The target is 5-formyltetrahydrofolate cyclo-ligase from Clostridium.

Target sequence: MKNKIRKDIIGKRDSLDLEKKRNFDKIIIGKLKETEEYKKSKNIFIYIGFGSEIDTAKYIEEFLMEGKKVFVPRTNMVIKTMDAVEITSLKELERNKFGILEPNKNKESIDKNQLQLIIMPGVAFDIDKGRIGYGGGYYDKYMEYIAEGIPKIALAYELQIIDKVPREDHDILPDSIITEKRTIIQPVLE

Starting minibinder sequence: MTVEELVEAVREIMEKLIEEAGFSESFVRMIVASNYNQNVPEEEEKAQLRLLLAYFEELYEEEMQ

Here is the predicted structure of the unmutated complex.
Amino acid sequence: MKNKIRKDIIGKRDSLDLEKKRNFDKIIIGKLKETEEYKKSKNIFIYIGFGSEIDTAKYIEEFLMEGKKVFVPRTNMVIKTMDAVEITSLKELERNKFGILEPNKNKESIDKNQLQLIIMPGVAFDIDKGRIGYGGGYYDKYMEYIAEGIPKIALAYELQIIDKVPREDHDILPDSIITEKRTIIQPVLE
Amino acid sequence: MTVEELVEAVREIMEKLIEEAGFSESFVRMIVASNYNQNVPEEEEKAQLRLLLAYFEELYEEEMQ
Repeated sequence: MKNKIRKDIIGKRDSLDLEKKRNFDKIIIGKLKETEEYKKSKNIFIYIGFGSEIDTAKYIEEFLMEGKKVFVPRTNMVIKTMDAVEITSLKELERNKFGILEPNKNKESIDKNQLQLIIMPGVAFDIDKGRIGYGGGYYDKYMEYIAEGIPKIALAYELQIIDKVPREDHDILPDSIITEKRTIIQPVLE
Repeated sequence: MTVEELVEAVREIMEKLIEEAGFSESFVRMIVASNYNQNVPEEEEKAQLRLLLAYFEELYEEEMQ
């Protein structure tokens, strides 16, 4: 099931040569910065990557220097919701007893309809932009009632593109997927 | 349980989620980062850690079914 696919893909991603990974990250972020969606956006929602994931944290300072406002996910595990909170520097965050950077828990979240670009995470994707996420369904729930026209771009390594993702009808799809090799845009069918 | 014992129990279930249940480490880290504040009175800190532990155990059980 989805768990087996997650483990398989994460295993492949973990095996990427570190120099290749760094180069792929640079290419992927460079492609993102060339999009009209990025150029026009002010309020950007983006995850903080860890381990073998694309190292988005490295590039957040560049986004801030380019005049973007950067928002990161915050969850409430009791009511199982997600919101988006601004960061102005990664350096102001403190590590907790788990070694994990703590975002400001008391900050007010942005109204999700004021976001202008959403960078979606995922473990696996297909060319029809099907997505296997991290687990827990937080992104799908968060985006369910978001304003139409807010672009959603997924970042992935090409190895994360598989033939067919198992899909559910309620899954929220990205508008495009950027890899180090290509940008996958869903064709218009109708 | 002490704060230290609860932290270790949470670390253990986090490892199981990642190694056995196939959750991404970034997801597990996001949950902890969002739901744990160590700068609160000790009894409140313990309550947060107990909730994290219970939440992660629920995720593990649901995924391993």

Every structure and binding outcome here is a computed prediction, with no affinity measurement behind it.

The first candidate changes the binder's Gly22 to Ser, Arg29 to Phe and Met30 to Asn. Gly22, in a loop, makes a backbone hydrogen bond to the target's Asn3. In helix 2, Arg29 rests on the target's Phe50 and Ile100, and Met30 on Pro73 and Thr75. The model suggests that these mutations lower affinity. Phe29 keeps the same partners, but Ser22 loses the bond and Asn30 trades packing for hydrogen bonds, possibly a poor exchange. The starting sequence remains the working design.

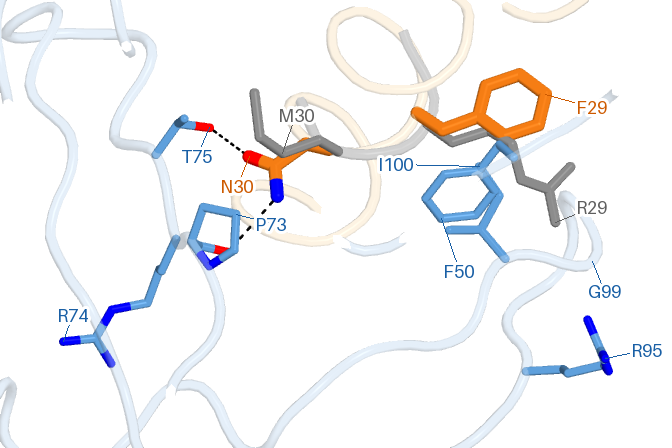
Arg29 to Phe and Met30 to Asn near the target's Phe50, Pro73, Thr75 and Ile100, with old side chains gray, new ones orange and target residues blue. In every panel, a dashed line is a polar contact in that particular model; the text follows the consensus of the predictions, so the two can differ.

Next come Met14 to Tyr, Ile31 to Thr and Asn35 to Thr. Met14 touches the target's Phe98, Ile31 lies against Thr75, Met77 and Tyr138, and Asn35 hydrogen bonds to Thr75 and the Met77 backbone. Predicted affinity comes out behind the working design. The binder shifts, Tyr14 finds no stable partner, and the threonines preserve little beyond a contact with Met77. They may be too short for this surface.

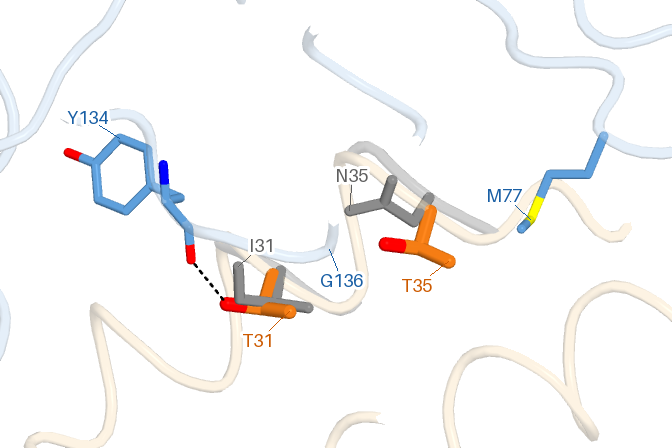
Ile31 to Thr and Asn35 to Thr near the target's Met77 and Tyr134, with the old binder overlaid on the candidate's pose.

The third candidate tries Tyr36 to Met, Gln38 to Arg and Glu63 to Leu. The loop residues Tyr36 and Gln38 both contact the target's Asn96, with Tyr36 also covering Phe98 and Gln38 bonding to the Lys97 backbone. Glu63 only grazes the target. With these mutations, modelled binding appears diminished. Arg38 forms salt bridges with the target's Glu94 and Glu102, which apparently fail to repay the lost contacts along Asn96 to Phe98.

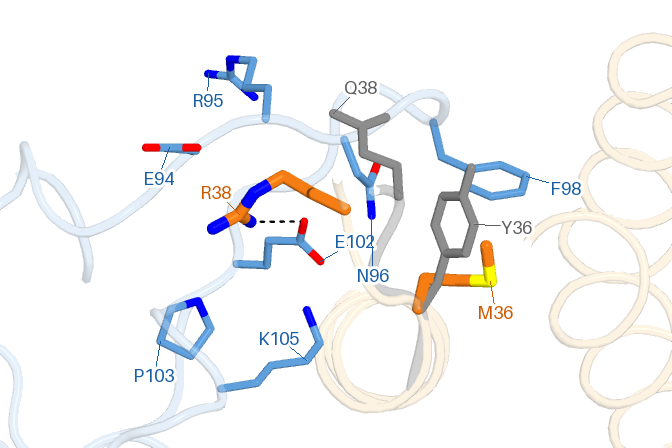
Tyr36 to Met and Gln38 to Arg beside the target's Glu94, Asn96, Phe98 and Glu102.

Another candidate combines Lys16 to Arg, Arg29 to Leu and Met30 to Glu. Lys16 has no regular partner, while the other two sit on the target's Phe50, Ile100, Pro73 and Thr75. Binding-wise, this variant is predicted to be impaired. Leu29 retains its packing, but Glu30 lets go of Pro73, and partly burying a charge there is probably costly.

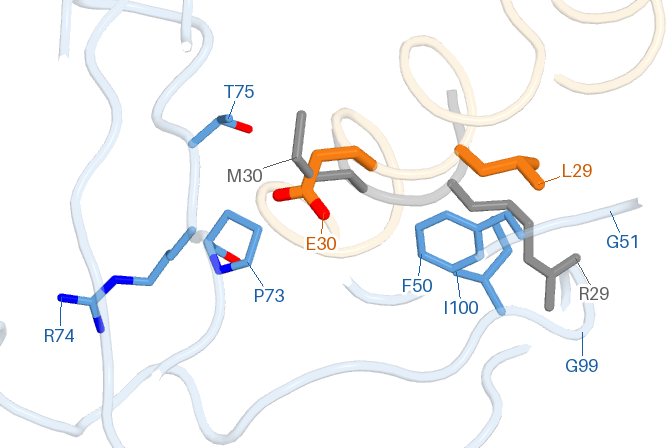
Arg29 to Leu and Met30 to Glu among the target's Phe50, Pro73, Thr75 and Ile100.

Then come Ser24 to Asn, Met30 to Gln and Leu51 to Gln. Ser24, just before helix 2, touches the target's Tyr134, Met30 lies on Pro73 and Thr75, and Leu51 brushes Met77. When these enter the working design, predicted binding holds about steady. Asn24 adds hydrogen bonds to the target's Arg13 and Glu53. Gln30, neutral and close to methionine in length, keeps both packing partners, which may explain why it is tolerated. The mutations are not kept.

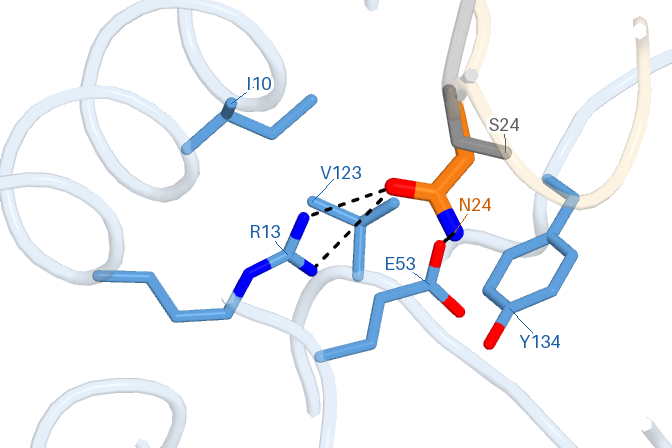
Ser24 to Asn near the target's Arg13, Glu53 and Tyr134.

The sixth candidate carries Arg11 to Ala, Phe27 to Glu and Arg29 to Met. Arg11 bonds to the target's Lys97 backbone and leans on Phe98. Phe27 lies across Tyr134, Gly135, Gly136 and Tyr138, and Arg29 meets Phe50 and Ile100. If tested, this variant should come out behind the working design. The binder moves, Ala11 and Glu27 hardly reach the target, and Met29 keeps only Ile100. A carboxylate is probably a poor substitute for a ring among tyrosines and glycines.

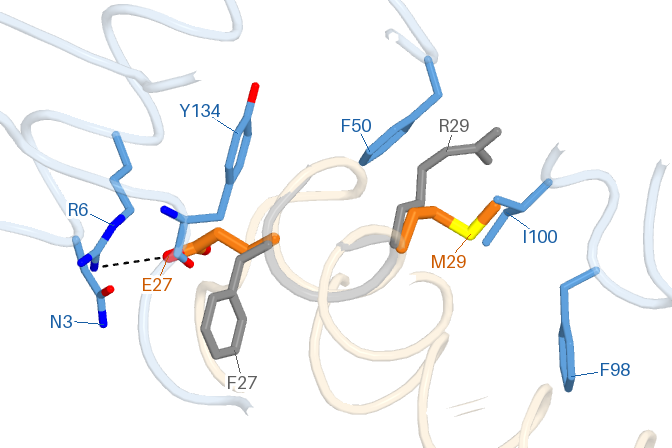
Phe27 to Glu and Arg29 to Met near the target's Ile100 and Tyr134, with the old binder overlaid on the candidate's pose.

Now the mutations are Phe27 to Ile, Ile31 to Tyr and Leu51 to Phe. Phe27 and Ile31 share the target's Tyr138, while Ile31 packs against Met77 and Leu51 skims it. The model suggests far lower affinity. It cannot place the binder reliably, so there are no contacts to interpret, though two new rings near Met77 could cause crowding.

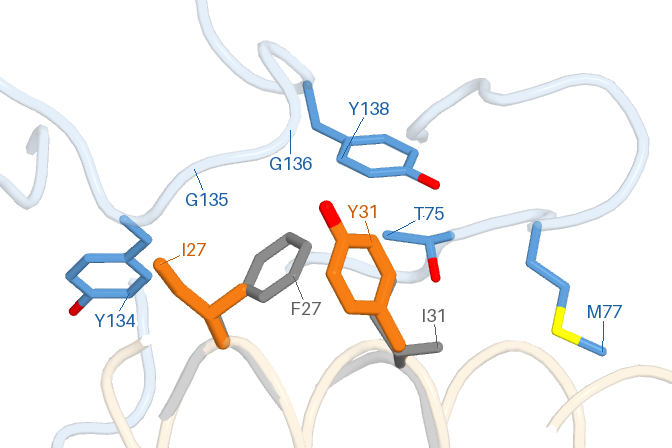
Phe27 to Ile and Ile31 to Tyr, superimposed on the working design's pose near the target's Met77, Tyr134 and Tyr138.

The next candidate brings Val3 to Met, Arg11 to Leu and Glu25 to Trp. Val3 and Arg11, in helix 1, engage the target's Lys97, Arg11 also meets Phe98, and Glu25 rests on Phe50. Its computed affinity comes out far behind the working design. Leu11 keeps Phe98 but not the hydrogen bond, Met3 almost leaves Lys97, and Trp25 has no lasting contact. These losses do not clearly explain so large a drop.

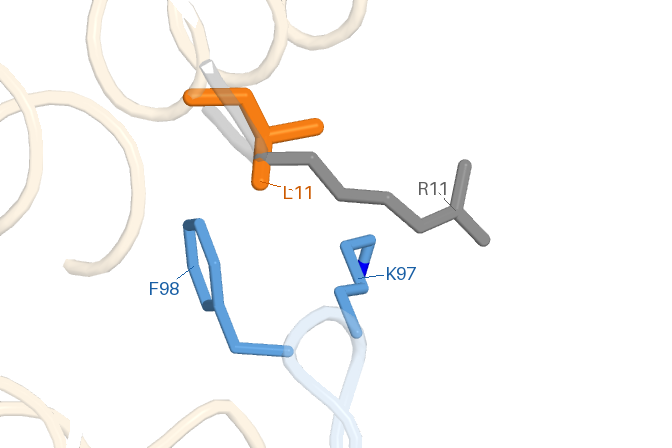
Arg11 to Leu beside the target's Lys97 and Phe98.

The ninth candidate has Ser34 to Asp, Gln38 to Met and Leu51 to Ala. Ser34 packs against the target's Arg74 and Thr75 and bonds to the Thr75 backbone. Gln38 bonds to the Lys97 backbone, and Leu51 is marginal. In their presence, predicted binding appears weaker. Asp34 ends up on a different stretch of the target, Gly137 to Tyr139, and Met38 cannot make glutamine's hydrogen bond. Either change could contribute.

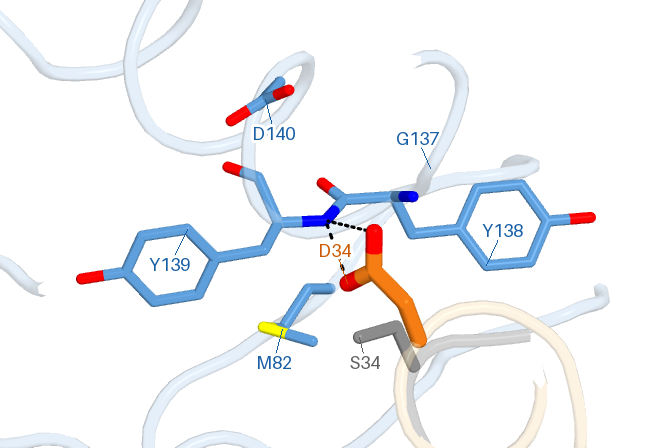
Ser34 to Asp near the target's Gly137, Tyr138 and Tyr139, with the old binder overlaid on the candidate's pose.

After that come Glu19 to Trp, Leu49 to Gly and Leu52 to Ala. Glu19 just reaches the target's Lys7, while in helix 3 Leu49 contacts Phe98 and Leu52 contacts Met77. Binding-wise, the variant is predicted to be severely impaired. No dependable pose emerges. Removing both leucines plausibly strips away hydrophobic packing, and glycine may also loosen the helix.

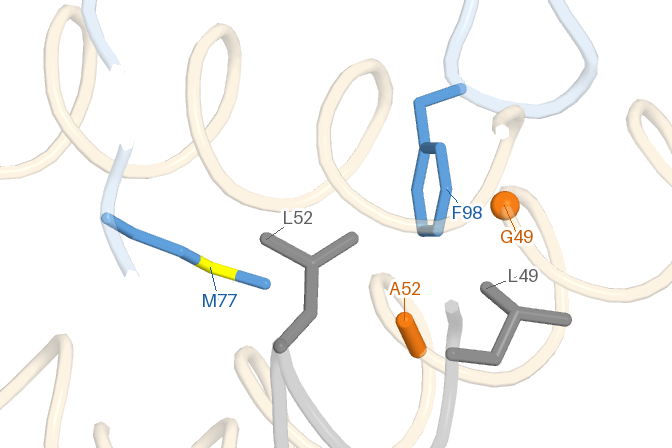
Leu49 to Gly and Leu52 to Ala, superimposed on the working design's pose by the target's Met77 and Phe98.

The following candidate tries Arg11 to Phe, Phe27 to Ile and Met30 to Val. The original residues sit, respectively, on the target's Lys97 and Phe98, its Tyr134 loop, and its Pro73 and Thr75. When these mutations are introduced, modelled binding declines. Phe11 stays on Phe98, but the binder shifts, taking Ile27 to the target's Arg6 and Ile10, and Val30 to Phe50 and Tyr134. Side chains that branch next to the backbone may fit poorly at these two helical positions.

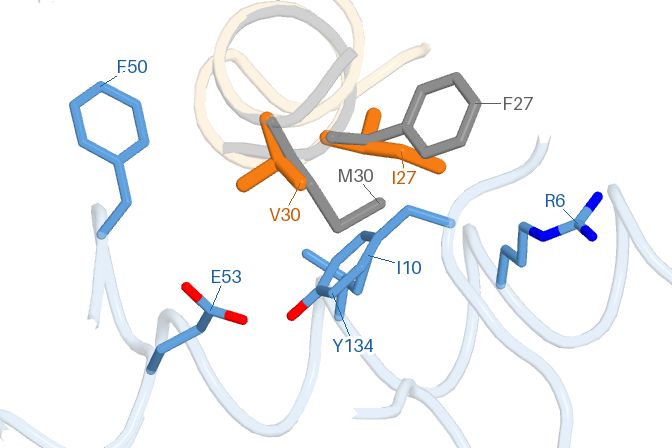
Phe27 to Ile and Met30 to Val near the target's Arg6, Ile10, Phe50 and Tyr134, with the old binder overlaid on the candidate's pose.

Tyrosines feature next: Gly22 to Tyr, Phe27 to Tyr and Glu63 to Tyr. Gly22 bonds to the target's Asn3, Phe27 covers the Tyr134 loop, and Glu63 sits at the fringe. If tested, this candidate should come out roughly level with the working design. Tyr27 keeps all of phenylalanine's partners, as suits so similar a ring, and Tyr22 trades its bond for packing on the target's Arg6 and Lys7. The working design is still the starting sequence.

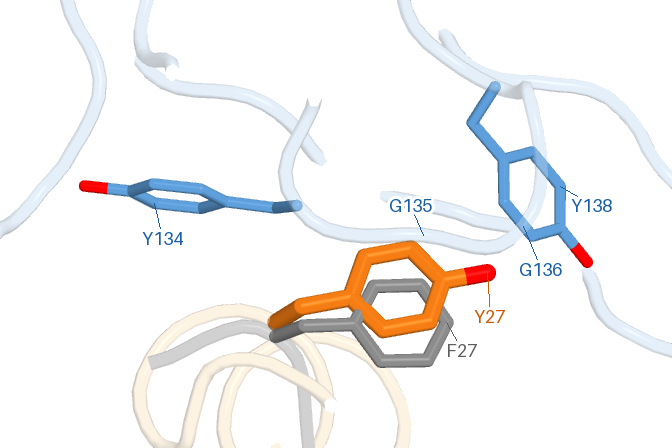
Phe27 to Tyr against the target's Tyr134, Gly135, Gly136 and Tyr138.

The thirteenth candidate makes Arg11 to Lys, Glu19 to His and Ser24 to Pro. Arg11 engages the target's Lys97 and Phe98, Glu19 grazes Lys7, and Ser24 touches Tyr134. The model suggests that affinity ends up higher than before. Lys11 keeps Phe98 without the Lys97 bond, so that bond seems dispensable, and His19 stays peripheral. Pro24 adds packing on the target's Val123 and may steady the start of helix 2, although its contribution is not isolated. All three mutations join the working design.

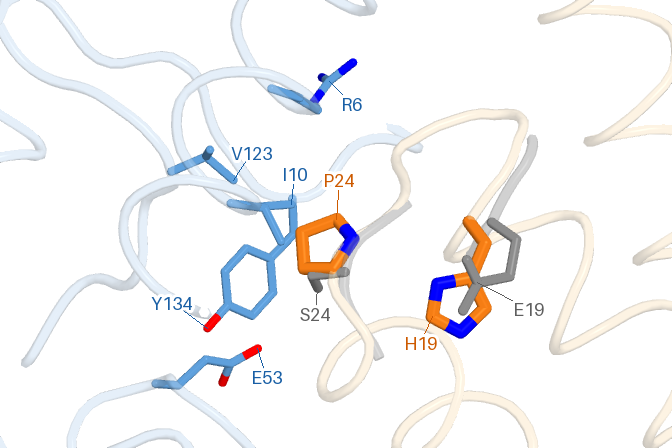
Ser24 to Pro and Glu19 to His near the target's Ile10, Val123 and Tyr134.

On that background come Phe27 to Leu, Arg29 to Ala and Leu51 to Ala. Phe27 now touches the target's Tyr134, Gly135 and Tyr138. Arg29 lies on Phe50 and Ile100 and bonds to the Gly99 backbone, close to the likewise positive Arg95. Leu51 still only skims Met77. Predicted affinity comes out ahead of the working design. Leu27 settles on the target's Tyr138 and Tyr139, Ala29 keeps both packing partners, and the binder's Glu25 gains a salt bridge to Arg13. Removing the repulsion cannot be the whole story, since earlier candidates with neutral residues at 29 scored behind their parent. Smaller side chains may let helix 2 seat better. These mutations are kept too.

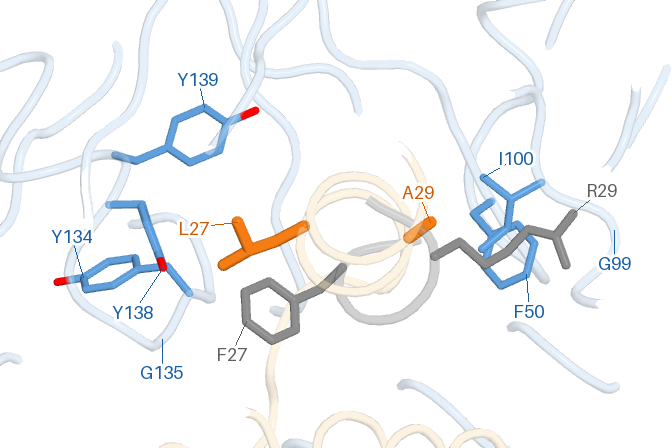
Phe27 to Leu and Arg29 to Ala among the target's Phe50, Ile100, Tyr138 and Tyr139.

The next candidate introduces Ser34 to Asp, Tyr55 to Arg and Leu59 to Ile. Ser34 sits on the target's Arg74 and Thr75, Tyr55 contacts Met77 and Lys80 and bonds to Tyr138, and Leu59 brushes Gly136. With these mutations, modelled binding appears enhanced. Arg55 hydrogen bonds to the backbone of the target's Met77 and Val78, while Ile59 remains marginal. This time Asp34 stays by Thr75 and forms a salt bridge with the target's Lys105. Its different placement in the ninth candidate suggests that its value depends on the surrounding sequence. All three mutations are carried forward.

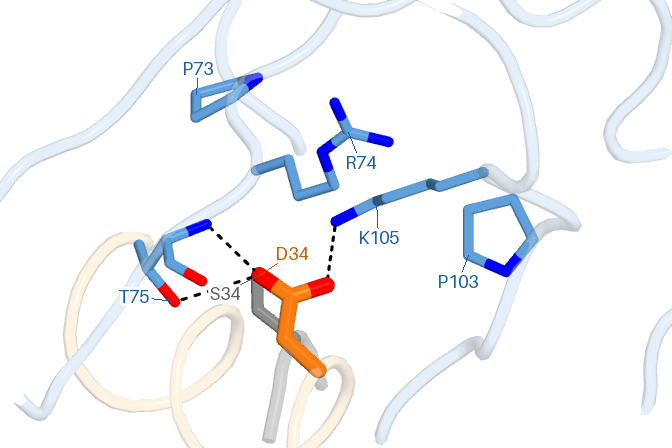
Ser34 to Asp beside the target's Arg74, Thr75 and Lys105.

That candidate is the best overall, with a confidently modelled interface and predicted binding far better than the starting design's.

Final sequence: MTVEELVEAVKEIMEKLIHEAGFPESLVAMIVADNYNQNVPEEEEKAQLRALLARFEEIYEEEMQ

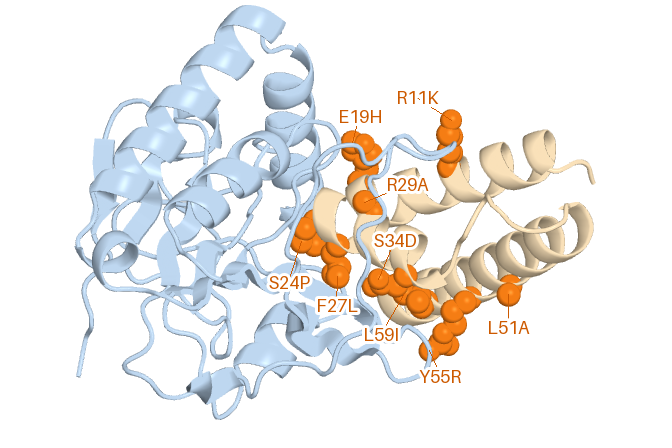
The whole final complex, with the target pale blue, the binder pale orange and side chains that differ from the start as orange spheres.

For this target, the predictions favor hydrophobic cover over Phe98 and Met77. The binder's Val7, Val10, Met14, Val32, Tyr36 and Leu49 gather around the first, and Ile31 and Leu52 meet the second. Along helix 2, they favor proline at 24 against the target's Tyr134, leucine or an aromatic ring at 27 by Tyr138, alanine at 29 against Phe50 and Ile100, and a long neutral side chain at 30 over Pro73 and Thr75.

Polar contacts complete the modelled interface. The binder's Glu25, Asp34, Glu45 and Glu62 pair with the target's Arg13, Lys105, Lys97 and Lys80, respectively, while its Gln38 and Arg55 bond to target backbone. The predictions argue against acidic or beta-branched residues at binder positions 27 and 30, against replacing Ile31 with threonine or tyrosine, and against trimming Leu49 and Leu52 or giving up Gln38's hydrogen bond. Because mutations always came in groups, these preferences are inferences from combinations.